User: The target is a NifU N-terminal domain-containing protein of the NIF FeS cluster assembly system, from Lactobacillaceae: MGLSKLDNLYRQVILEHATHPHHHGSLDDSEKTIELRNPTCGDVLKVELIMANDKVQKVAFSGTGCTISQASASMMTDEIIGKSKEEIEEMVTIFSEMVMGQEIDDDLLGEAAILEGVAQFPARIKCATLAWKAAYQAVNLEN

The starting antibody Fv, numbered sequentially along each chain: VH: QVQLVQSGAEVKKPGASVKVSCKAFGYTFTVRQIHWVRQAPGQGLEWVGWISLYSGKTNYAQKFQGRVTMTRDTSISTAYMELSRLRSDDTAVYYCARFLALFMFFGIWGQGTMVTVSS VL: DIQMTQSPSSVSASVGDRVTIACRASESIDDDLNWYQQRPGKAPQLLIYAASVLHSGVPSRFSGSGSGTDFTLTINSLQPEDFATYYCQQYEGGRATFGGGTKLEIK

In silico complex, binder last:
Amino acid sequence: MGLSKLDNLYRQVILEHATHPHHHGSLDDSEKTIELRNPTCGDVLKVELIMANDKVQKVAFSGTGCTISQASASMMTDEIIGKSKEEIEEMVTIFSEMVMGQEIDDDLLGEAAILEGVAQFPARIKCATLAWKAAYQAVNLEN
Amino acid sequence: QVQLVQSGAEVKKPGASVKVSCKAFGYTFTVRQIHWVRQAPGQGLEWVGWISLYSGKTNYAQKFQGRVTMTRDTSISTAYMELSRLRSDDTAVYYCARFLALFMFFGIWGQGTMVTVSS
Amino acid sequence: DIQMTQSPSSVSASVGDRVTIACRASESIDDDLNWYQQRPGKAPQLLIYAASVLHSGVPSRFSGSGSGTDFTLTINSLQPEDFATYYCQQYEGGRATFGGGTKLEIK
């Protein structure tokens, strides 16, 4: 598989998540809700969680944004279901370092590792991290 | 629970070197930056640099370039900072801290290591 | 490099007072500004991140505000444990910068 063919595959996965996002919508009885705005591009994302046994039982996201922010949110919701607060804090650390261009163990990110190419486009880093910032704040809400 | 435990206080003469350790406990470090921050007596916080425990990549503040070396031993989850050609104005408490890249903050700090440089 | 300027360098106040501490960046850092509290003889502790978000366990009498270049930390109804030194911090281009600190002393 050539380099351009691999890049096309990653772009297809990103576009699929952006156009058919997973867990898109809202939760009836949401326990933890965070809404964040990306001040650079104006993206707005809301993340809603329900926890059970100290793990994410349900998650949803909604809002408006660019292809990268929507795809990242869709991938994030897939990865955090069934995870504890501590596991999510580890994942957000690894994801953030990846999009800043650091070497990471991508086994810990699942499909979200496809977004590693964002590191080549500094203007898109905030788009890629917005959903993960909302998830971090949501799991750290007290109540 | 994650915590950072540093090596004990050091007294050194000018011209010597010091190596401070920072051992992480709790969760496994996979891709983590450990930052080093120092504080001279009665002074503010001064950033020294960082090392990735995963890759060993480093980034040093310009002031310390050429005198500081940061290393790590992933088998024991330990980062090291070595400062060479010590002088009296290197007298400080040296902290290690865990960086969260998502919000660019230092959420967990070691207890600090006092390094005193005197004749 | 981005310079961070804190003011005042020190302030004397009484328990129950309201105190405001300022931090200015030499260029825009959006809301990427963090505040730390350092009690005498202790390591710094994260207080506020993203300019205005309280770190877990931080009392609600602390608040942060600002964006761009001008930021404030406010402590309402000071308590004895709040007498400490406060630092702002930013990170850009692989480098962190701290403000010079504001020492809050008992009057």
């Amino acid at each position: 598989m050539g380099l351009s063919k691999l890049d096309n595959l990653y772009r297809q996965v990103i576009l699929e998540h952006a156009t058919h996002p997973h867990h898109h919508g809202s939760l009836d009885d949401s326990e933890k809700t965070i809404e964040l705005r990306n001040p650079t591009c104006g993206d707005v994302l809301k993340v809603e969680l329900i926890m059970a046994n100290d793990k994410v039982q349900k998650v949803a996201f909604s809002g408006t944004g660019c292809t990268i922010s929507q795809a990242s949110a869709s991938m994030m919701t897939d990865e955090i279901i069934g995870k504890s607060k501590e596991e999510i804090e580890e994942m957000v650390t690894i994801f953030s370092e990846m999009v800043m261009g650091q070497e990471i163990d991508d086994d810990l990110l699942g499909e979200a590792a496809i977004l590693e190419g964002v590191a080549q486009f500094p203007a898109r880093i905030k788009c890629a991290t917005l959903a993960w910032k909302a998830a971090y704040q949501a799991v750290n809400l007290e109540n | 629970q994650v915590q950072l435990v540093q090596s004990g206080a050091e007294v050194k003469k000018p011209g010597a070197s010091v190596k401070v350790s920072c051992k992480a406990f709790g969760y496994t470090f996979t891709v983590r930056q450990i930052h080093w921050v120092r504080q001279a007596p009665g002074q503010g916080l001064e950033w020294v640099g960082w090392i990735s425990l995963y890759s060993g990549k480093t980034n040093y503040a310009q002031k310390f370039q050429g005198r500081v070396t940061m290393t790590r031993d992933t088998s024991i989850s330990t980062a090291y900072m070595e400062l060479s050609r010590l002088r009296s104005d290197d007298t400080a408490v040296y902290y290690c801290a865990r960086f969260l890249a998502l919000f660019m903050f230092f959420g967990i700090w070691g207890q600090g290591t006092m390094v005193t440089v005197s004749s | 490099d981005i310079q961070m300027t804190q003011s005042p360098s020190s302030v004397s106040a009484s328990v129950g007072d309201r105190v405001t501490i300022a931090c200015r960046a030499s260029e825009s850092i959006d809301d990427d500004l963090n505040w730390y509290q350092q009690r005498p003889g202790k390591a710094p502790q994260l207080l506020i991140y993203a300019a205005s978000v309280l770190h877990s366990g931080v009392p609600s009498r602390f608040s942060g505000s600002g964006s761009g270049t001008d930021f404030t930390l406010t402590i309402n109804s000071l308590q004895p444990e709040d007498f400490a030194t406060y630092y702002c911090q930013q990170y850009e281009g692989g480098r962190a910068t701290f403000g010079g600190g504001t020492k809050l002393e008992i009057k």

Expert: Every structure and effect on binding here comes from computation, not experiment.

User: So if I introduce Y to D at heavy position 27, does binding go down?

Expert: No, predicted binding holds steady. Heavy Y27 rests against target E86, whereas aspartate puts a like charge beside it, and the light G57 backbone loses a hydrogen bond to target E142. Neither contact seems essential. The starting design remains the incumbent.

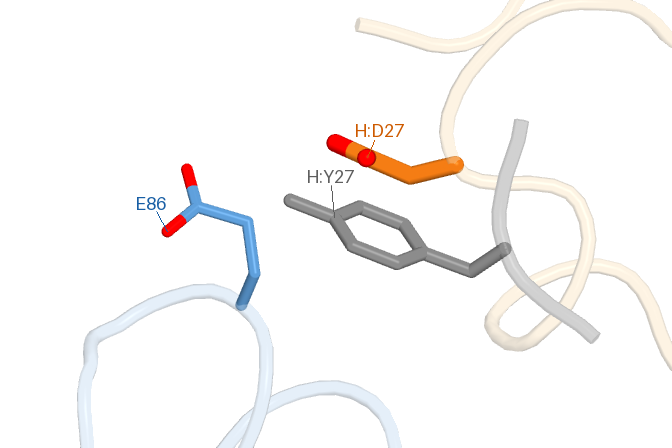
Y to D at heavy 27 beside target E86, with the old side chain gray, the new orange and target residues blue. These views use one predicted model apiece and draw its polar contacts as dashes; a bond that most other predictions lack is treated as absent in the text.

User: Are Y to N at heavy 54 and L to Q at heavy 102 likely to make the binder stickier?

Expert: No, it is predicted to be far less sticky. Heavy Y54 lies against target E103, I104 and D105, while asparagine only grazes the first two. Heavy L102 nestles among target V92, S96, T129, W132, K133 and Y136; glutamine hydrogen-bonds to target T93 but abandons much of that pocket. Either loss could be responsible.

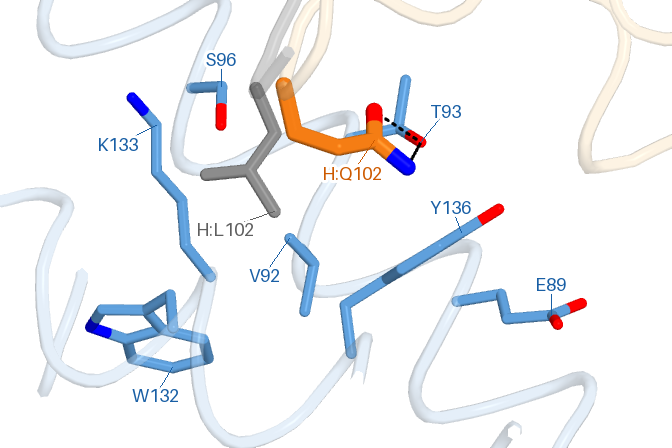
L to Q at heavy 102, with target V92, T93, W132 and Y136.

User: Do Y to F at heavy 27 and Y to K at light 49 leave binding intact?

Expert: No, they severely impair modelled binding, and the mutant has no reliable placement. Light Y49, a framework residue, normally meets target Y136 and Q137. Since heavy 27 tolerates aspartate, losing the light-chain ring is the likelier cause.

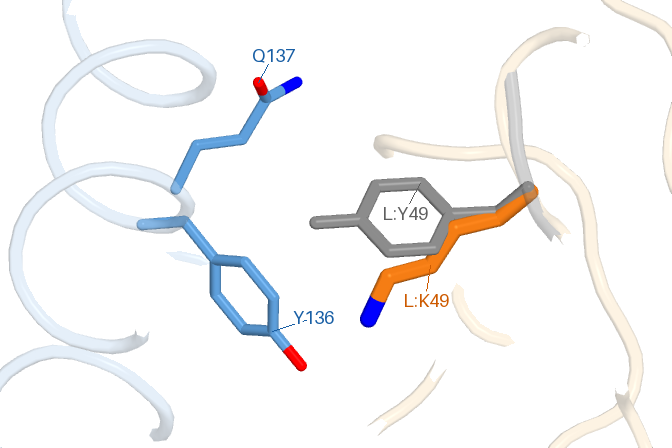
Y to K at light 49, with target Y136 and Q137.

User: If I introduce W to Y at heavy 50 and F to W at heavy 103, does binding drop?

Expert: Yes, predicted binding drops sharply. Either ring at heavy 50 skims target Q102, and either at heavy 103 meets target K133, Y136 and Q137. However, heavy L102 loses target T129 and light Y49 loses target Q137, so the bulkier heavy W103 may displace its neighbors.

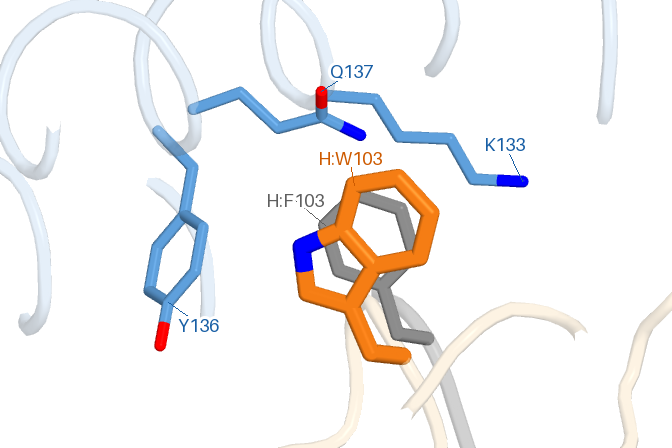
F to W at heavy 103, with target K133, Y136 and Q137.

User: Are Q to Y at heavy 33 and Y to T at light 49 likely to make it stickier?

Expert: No, it is expected to be much less sticky. Heavy Q33 only brushes target E97 and Q102, and the mutant's contacts are too uncertain to read. Light Y49 again falls under suspicion, though it is not changed alone.

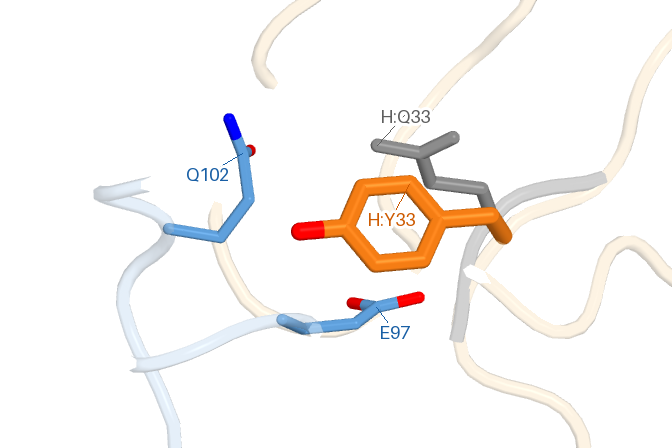
Q to Y at heavy 33, laid onto the incumbent's pose, with target E97 and Q102.

User: Does L to P at heavy 53 leave binding intact?

Expert: Yes, and it improves predicted binding, making this the incumbent. Neither residue keeps contact with the target, but heavy A101 gains a backbone hydrogen bond to target T93 and contact with target E97. Proline may act indirectly by stiffening CDR-H2.

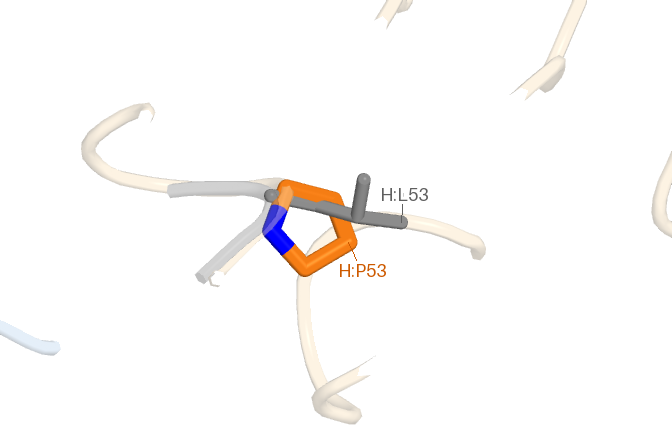
L to P at heavy 53, with no target residue close enough to draw.

User: So if I introduce R to Y at heavy 32 and Y to R at heavy 54, does binding go down?

Expert: No, computed binding goes up, and both mutations carry forward. Where heavy R32 meets only target T93, tyrosine spreads across E89, E90 and T93 on that helix and hydrogen-bonds to the E90 backbone. Heavy R98 also gains a salt bridge to target E89. Heavy R54 retains only target I104, so the tyrosine plausibly drives the gain, though the pair leaves that open.

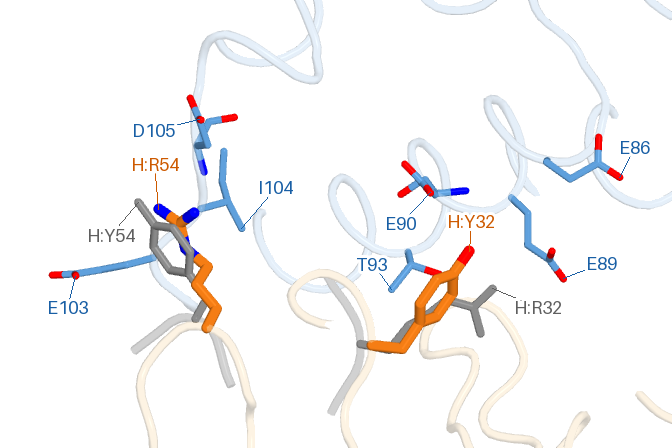
R to Y at heavy 32 and Y to R at heavy 54, with target E89, E90, T93 and I104.

User: Are F to L at heavy 103 and D to Q at light 32 likely to make it stickier?

Expert: No, it is predicted to be less sticky. Leucine still reaches target K133 and Y136, but neutral glutamine forfeits light D32's salt bridge to target K126, and heavy L102 slips off target Y136. Lost charge pairing and looser packing may both contribute.

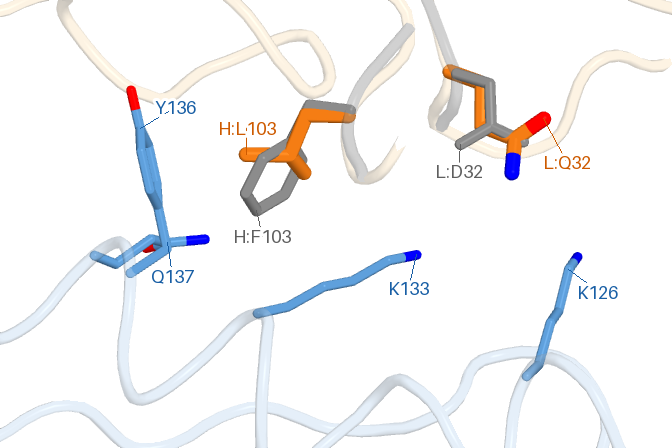
F to L at heavy 103 and D to Q at light 32, with target K126, K133 and Y136.

User: Does L to K at heavy 102 leave binding intact?

Expert: No, it badly impairs modelled binding, leaving no trustworthy pose. This mutation isolates the CDR-H3 leucine. Its pocket, lined by target V92, Y136 and K133 among others, probably suits a nonpolar side chain and penalizes a buried positive charge.

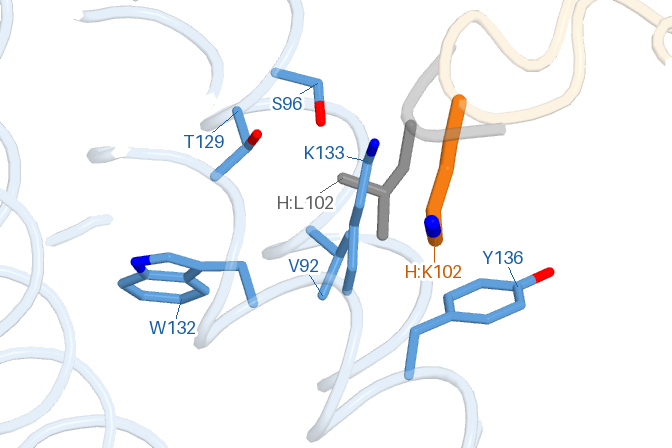
L to K at heavy 102, with target V92, W132, K133 and Y136.

User: If I introduce F to W at heavy 105 and S to R at light 56, does binding fall?

Expert: Yes, predicted binding falls steeply. Heavy 105 loses target Y136, and light 56 loses its faint contact with target N140 and E142. The binder shifts, forming new salt bridges but giving up heavy T28 and Y32 contacts with target E90. The added charge pairs apparently cannot replace the earlier fit.

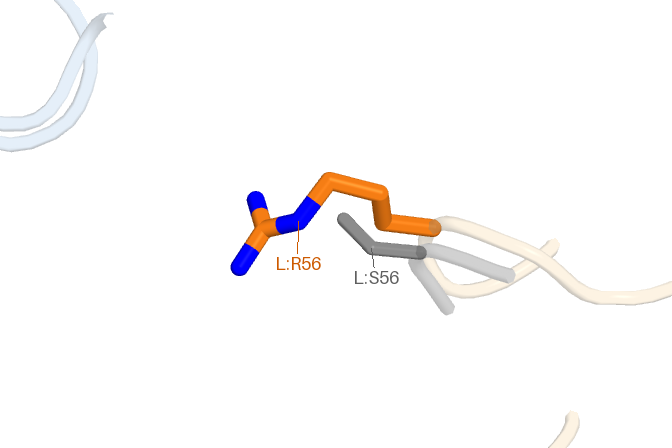
S to R at light 56, with the old binder laid onto the new pose and no target residue close enough to draw.

User: Are K to H at heavy 57 and V to N at light 53 likely to make it stickier?

Expert: No, it is expected to be less sticky. Heavy 57 stops grazing target Q102, and light N53 hardly reaches target Q137, where valine sits snugly. Heavy Y32, R98 and L100 also lose target E89, an indirect effect the local contacts do not explain.

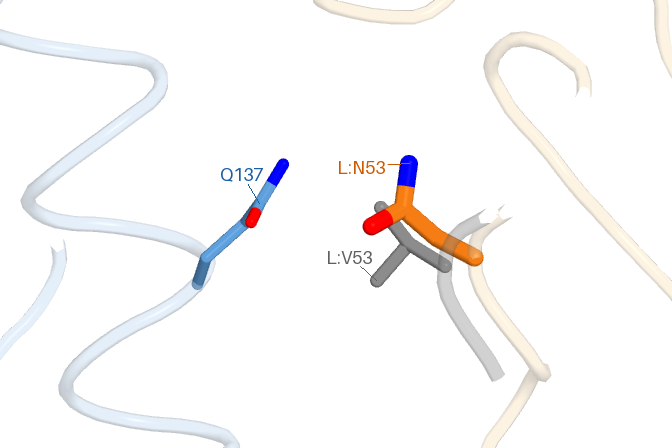
V to N at light 53, with target Q137.

User: Do R to Y at heavy 54 and L to Q at heavy 100 leave binding intact?

Expert: Yes, and computed binding improves, so this becomes the incumbent. The restored tyrosine again covers the target loop at E103, I104 and D105, and heavy S55 regains target E103. Glutamine only skims target E89 and Y136, which leucine presses against. The ring's broader coverage is a plausible source of the gain, though not an isolated one.

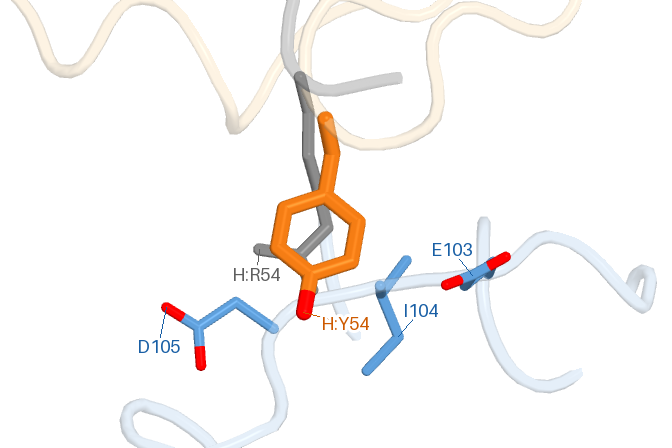
R to Y at heavy 54, with target E103, I104 and D105.

User: So if I introduce R to H at heavy 98, does binding go down?

Expert: No, it holds steady in the prediction, and the incumbent stays. The salt bridge to target E89 disappears, while heavy Q100 gains a hydrogen bond to target T93 that may compensate.

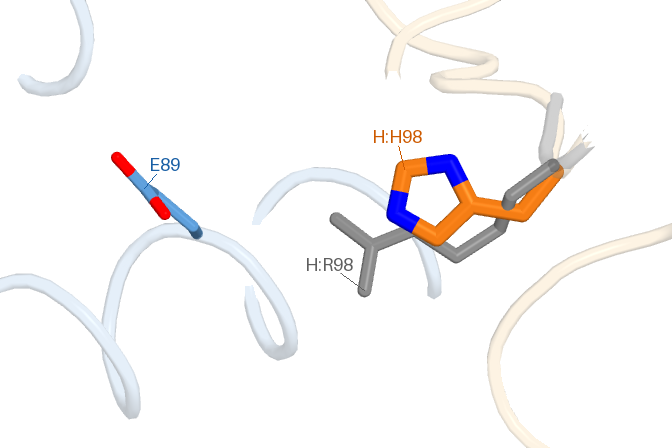
R to H at heavy 98, with target E89.

User: Are Q to L at heavy 100 and G to D at heavy 107 likely to make it stickier?

Expert: No, predicted stickiness is about unchanged, so neither is kept. Leucine regains target Y136, heavy 107 makes no lasting contact either way, and other contacts come and go. This suggests the earlier gain owes more to heavy Y54 than to heavy Q100.

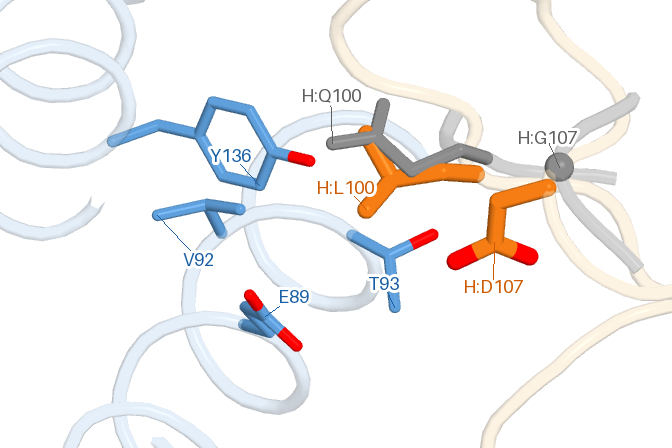
Q to L at heavy 100 and G to D at heavy 107, with target E89, V92, T93 and Y136.

User: Do A to V at heavy 101 and L to R at heavy 102 leave binding intact?

Expert: No, they greatly impair modelled binding, and no dependable pose emerges. Heavy A101 lies against target E97 with a backbone hydrogen bond to target S96, so valine may crowd it. Arginine puts charge into the leucine's pocket, which, judging from lysine, could be enough alone.

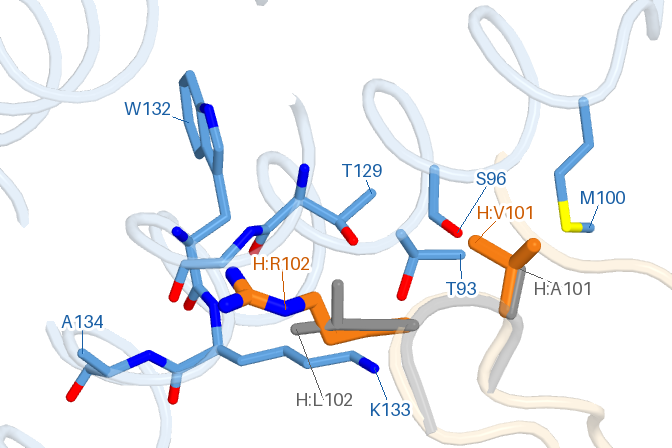
A to V at heavy 101 and L to R at heavy 102, laid onto the incumbent's pose, with target S96, T129, W132 and K133.

User: If I introduce R to L at heavy 98, does binding go down?

Expert: No, predicted binding stays level, and the incumbent stands. The bridge to target E89 is lost again, while the heavy A101 backbone gains a hydrogen bond to target T93. With histidine also tolerated, that bridge looks dispensable.

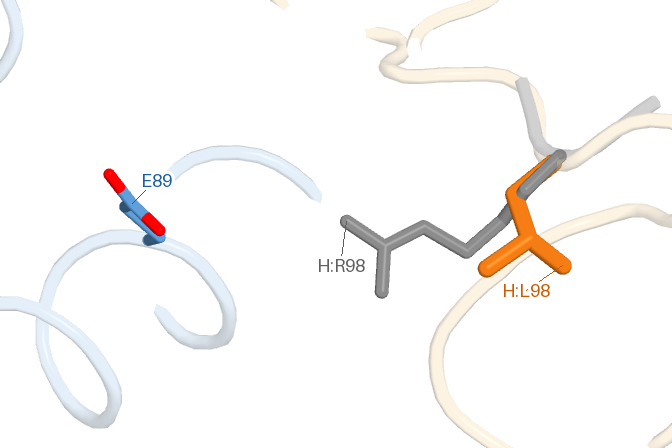
R to L at heavy 98, with target E89.

User: Which design comes out best?

Expert: The incumbent, predicted to bind far better than the start, carries R to Y at heavy 32, L to P at heavy 53 and L to Q at heavy 100: VH: QVQLVQSGAEVKKPGASVKVSCKAFGYTFTVYQIHWVRQAPGQGLEWVGWISPYSGKTNYAQKFQGRVTMTRDTSISTAYMELSRLRSDDTAVYYCARFQALFMFFGIWGQGTMVTVSS VL: DIQMTQSPSSVSASVGDRVTIACRASESIDDDLNWYQQRPGKAPQLLIYAASVLHSGVPSRFSGSGSGTDFTLTINSLQPEDFATYYCQQYEGGRATFGGGTKLEIK

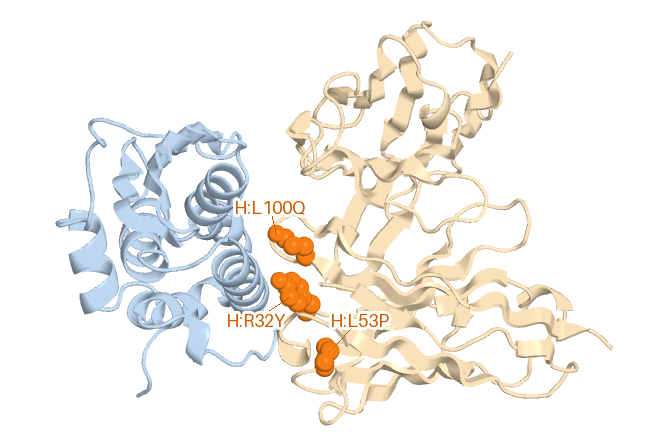
The final complex, target pale blue and binder pale orange, with side chains that differ from the start as orange spheres.

User: What does this target want from a binder?

Expert: The predictions most clearly favor nonpolar leucine at heavy 102, between the target helices bearing V92 and Y136. They also favor tyrosine at heavy 32 against target E89, E90 and T93, tyrosine at heavy 54 on the target's E103 to D105 loop, and proline at heavy 53, probably for loop shape.

On the weaker evidence of paired mutations, they favor keeping heavy F103, light Y49 and light V53 around target Y136 and Q137, and an acid at light 32, which joins light D30 in pairing with target K126. Heavy 27, 98 and 100 look more forgiving. The predictions argue against positive charge at heavy 102 and, less certainly, against glutamine there, tryptophan at heavy 103 or 105, and removing the ring at light 49.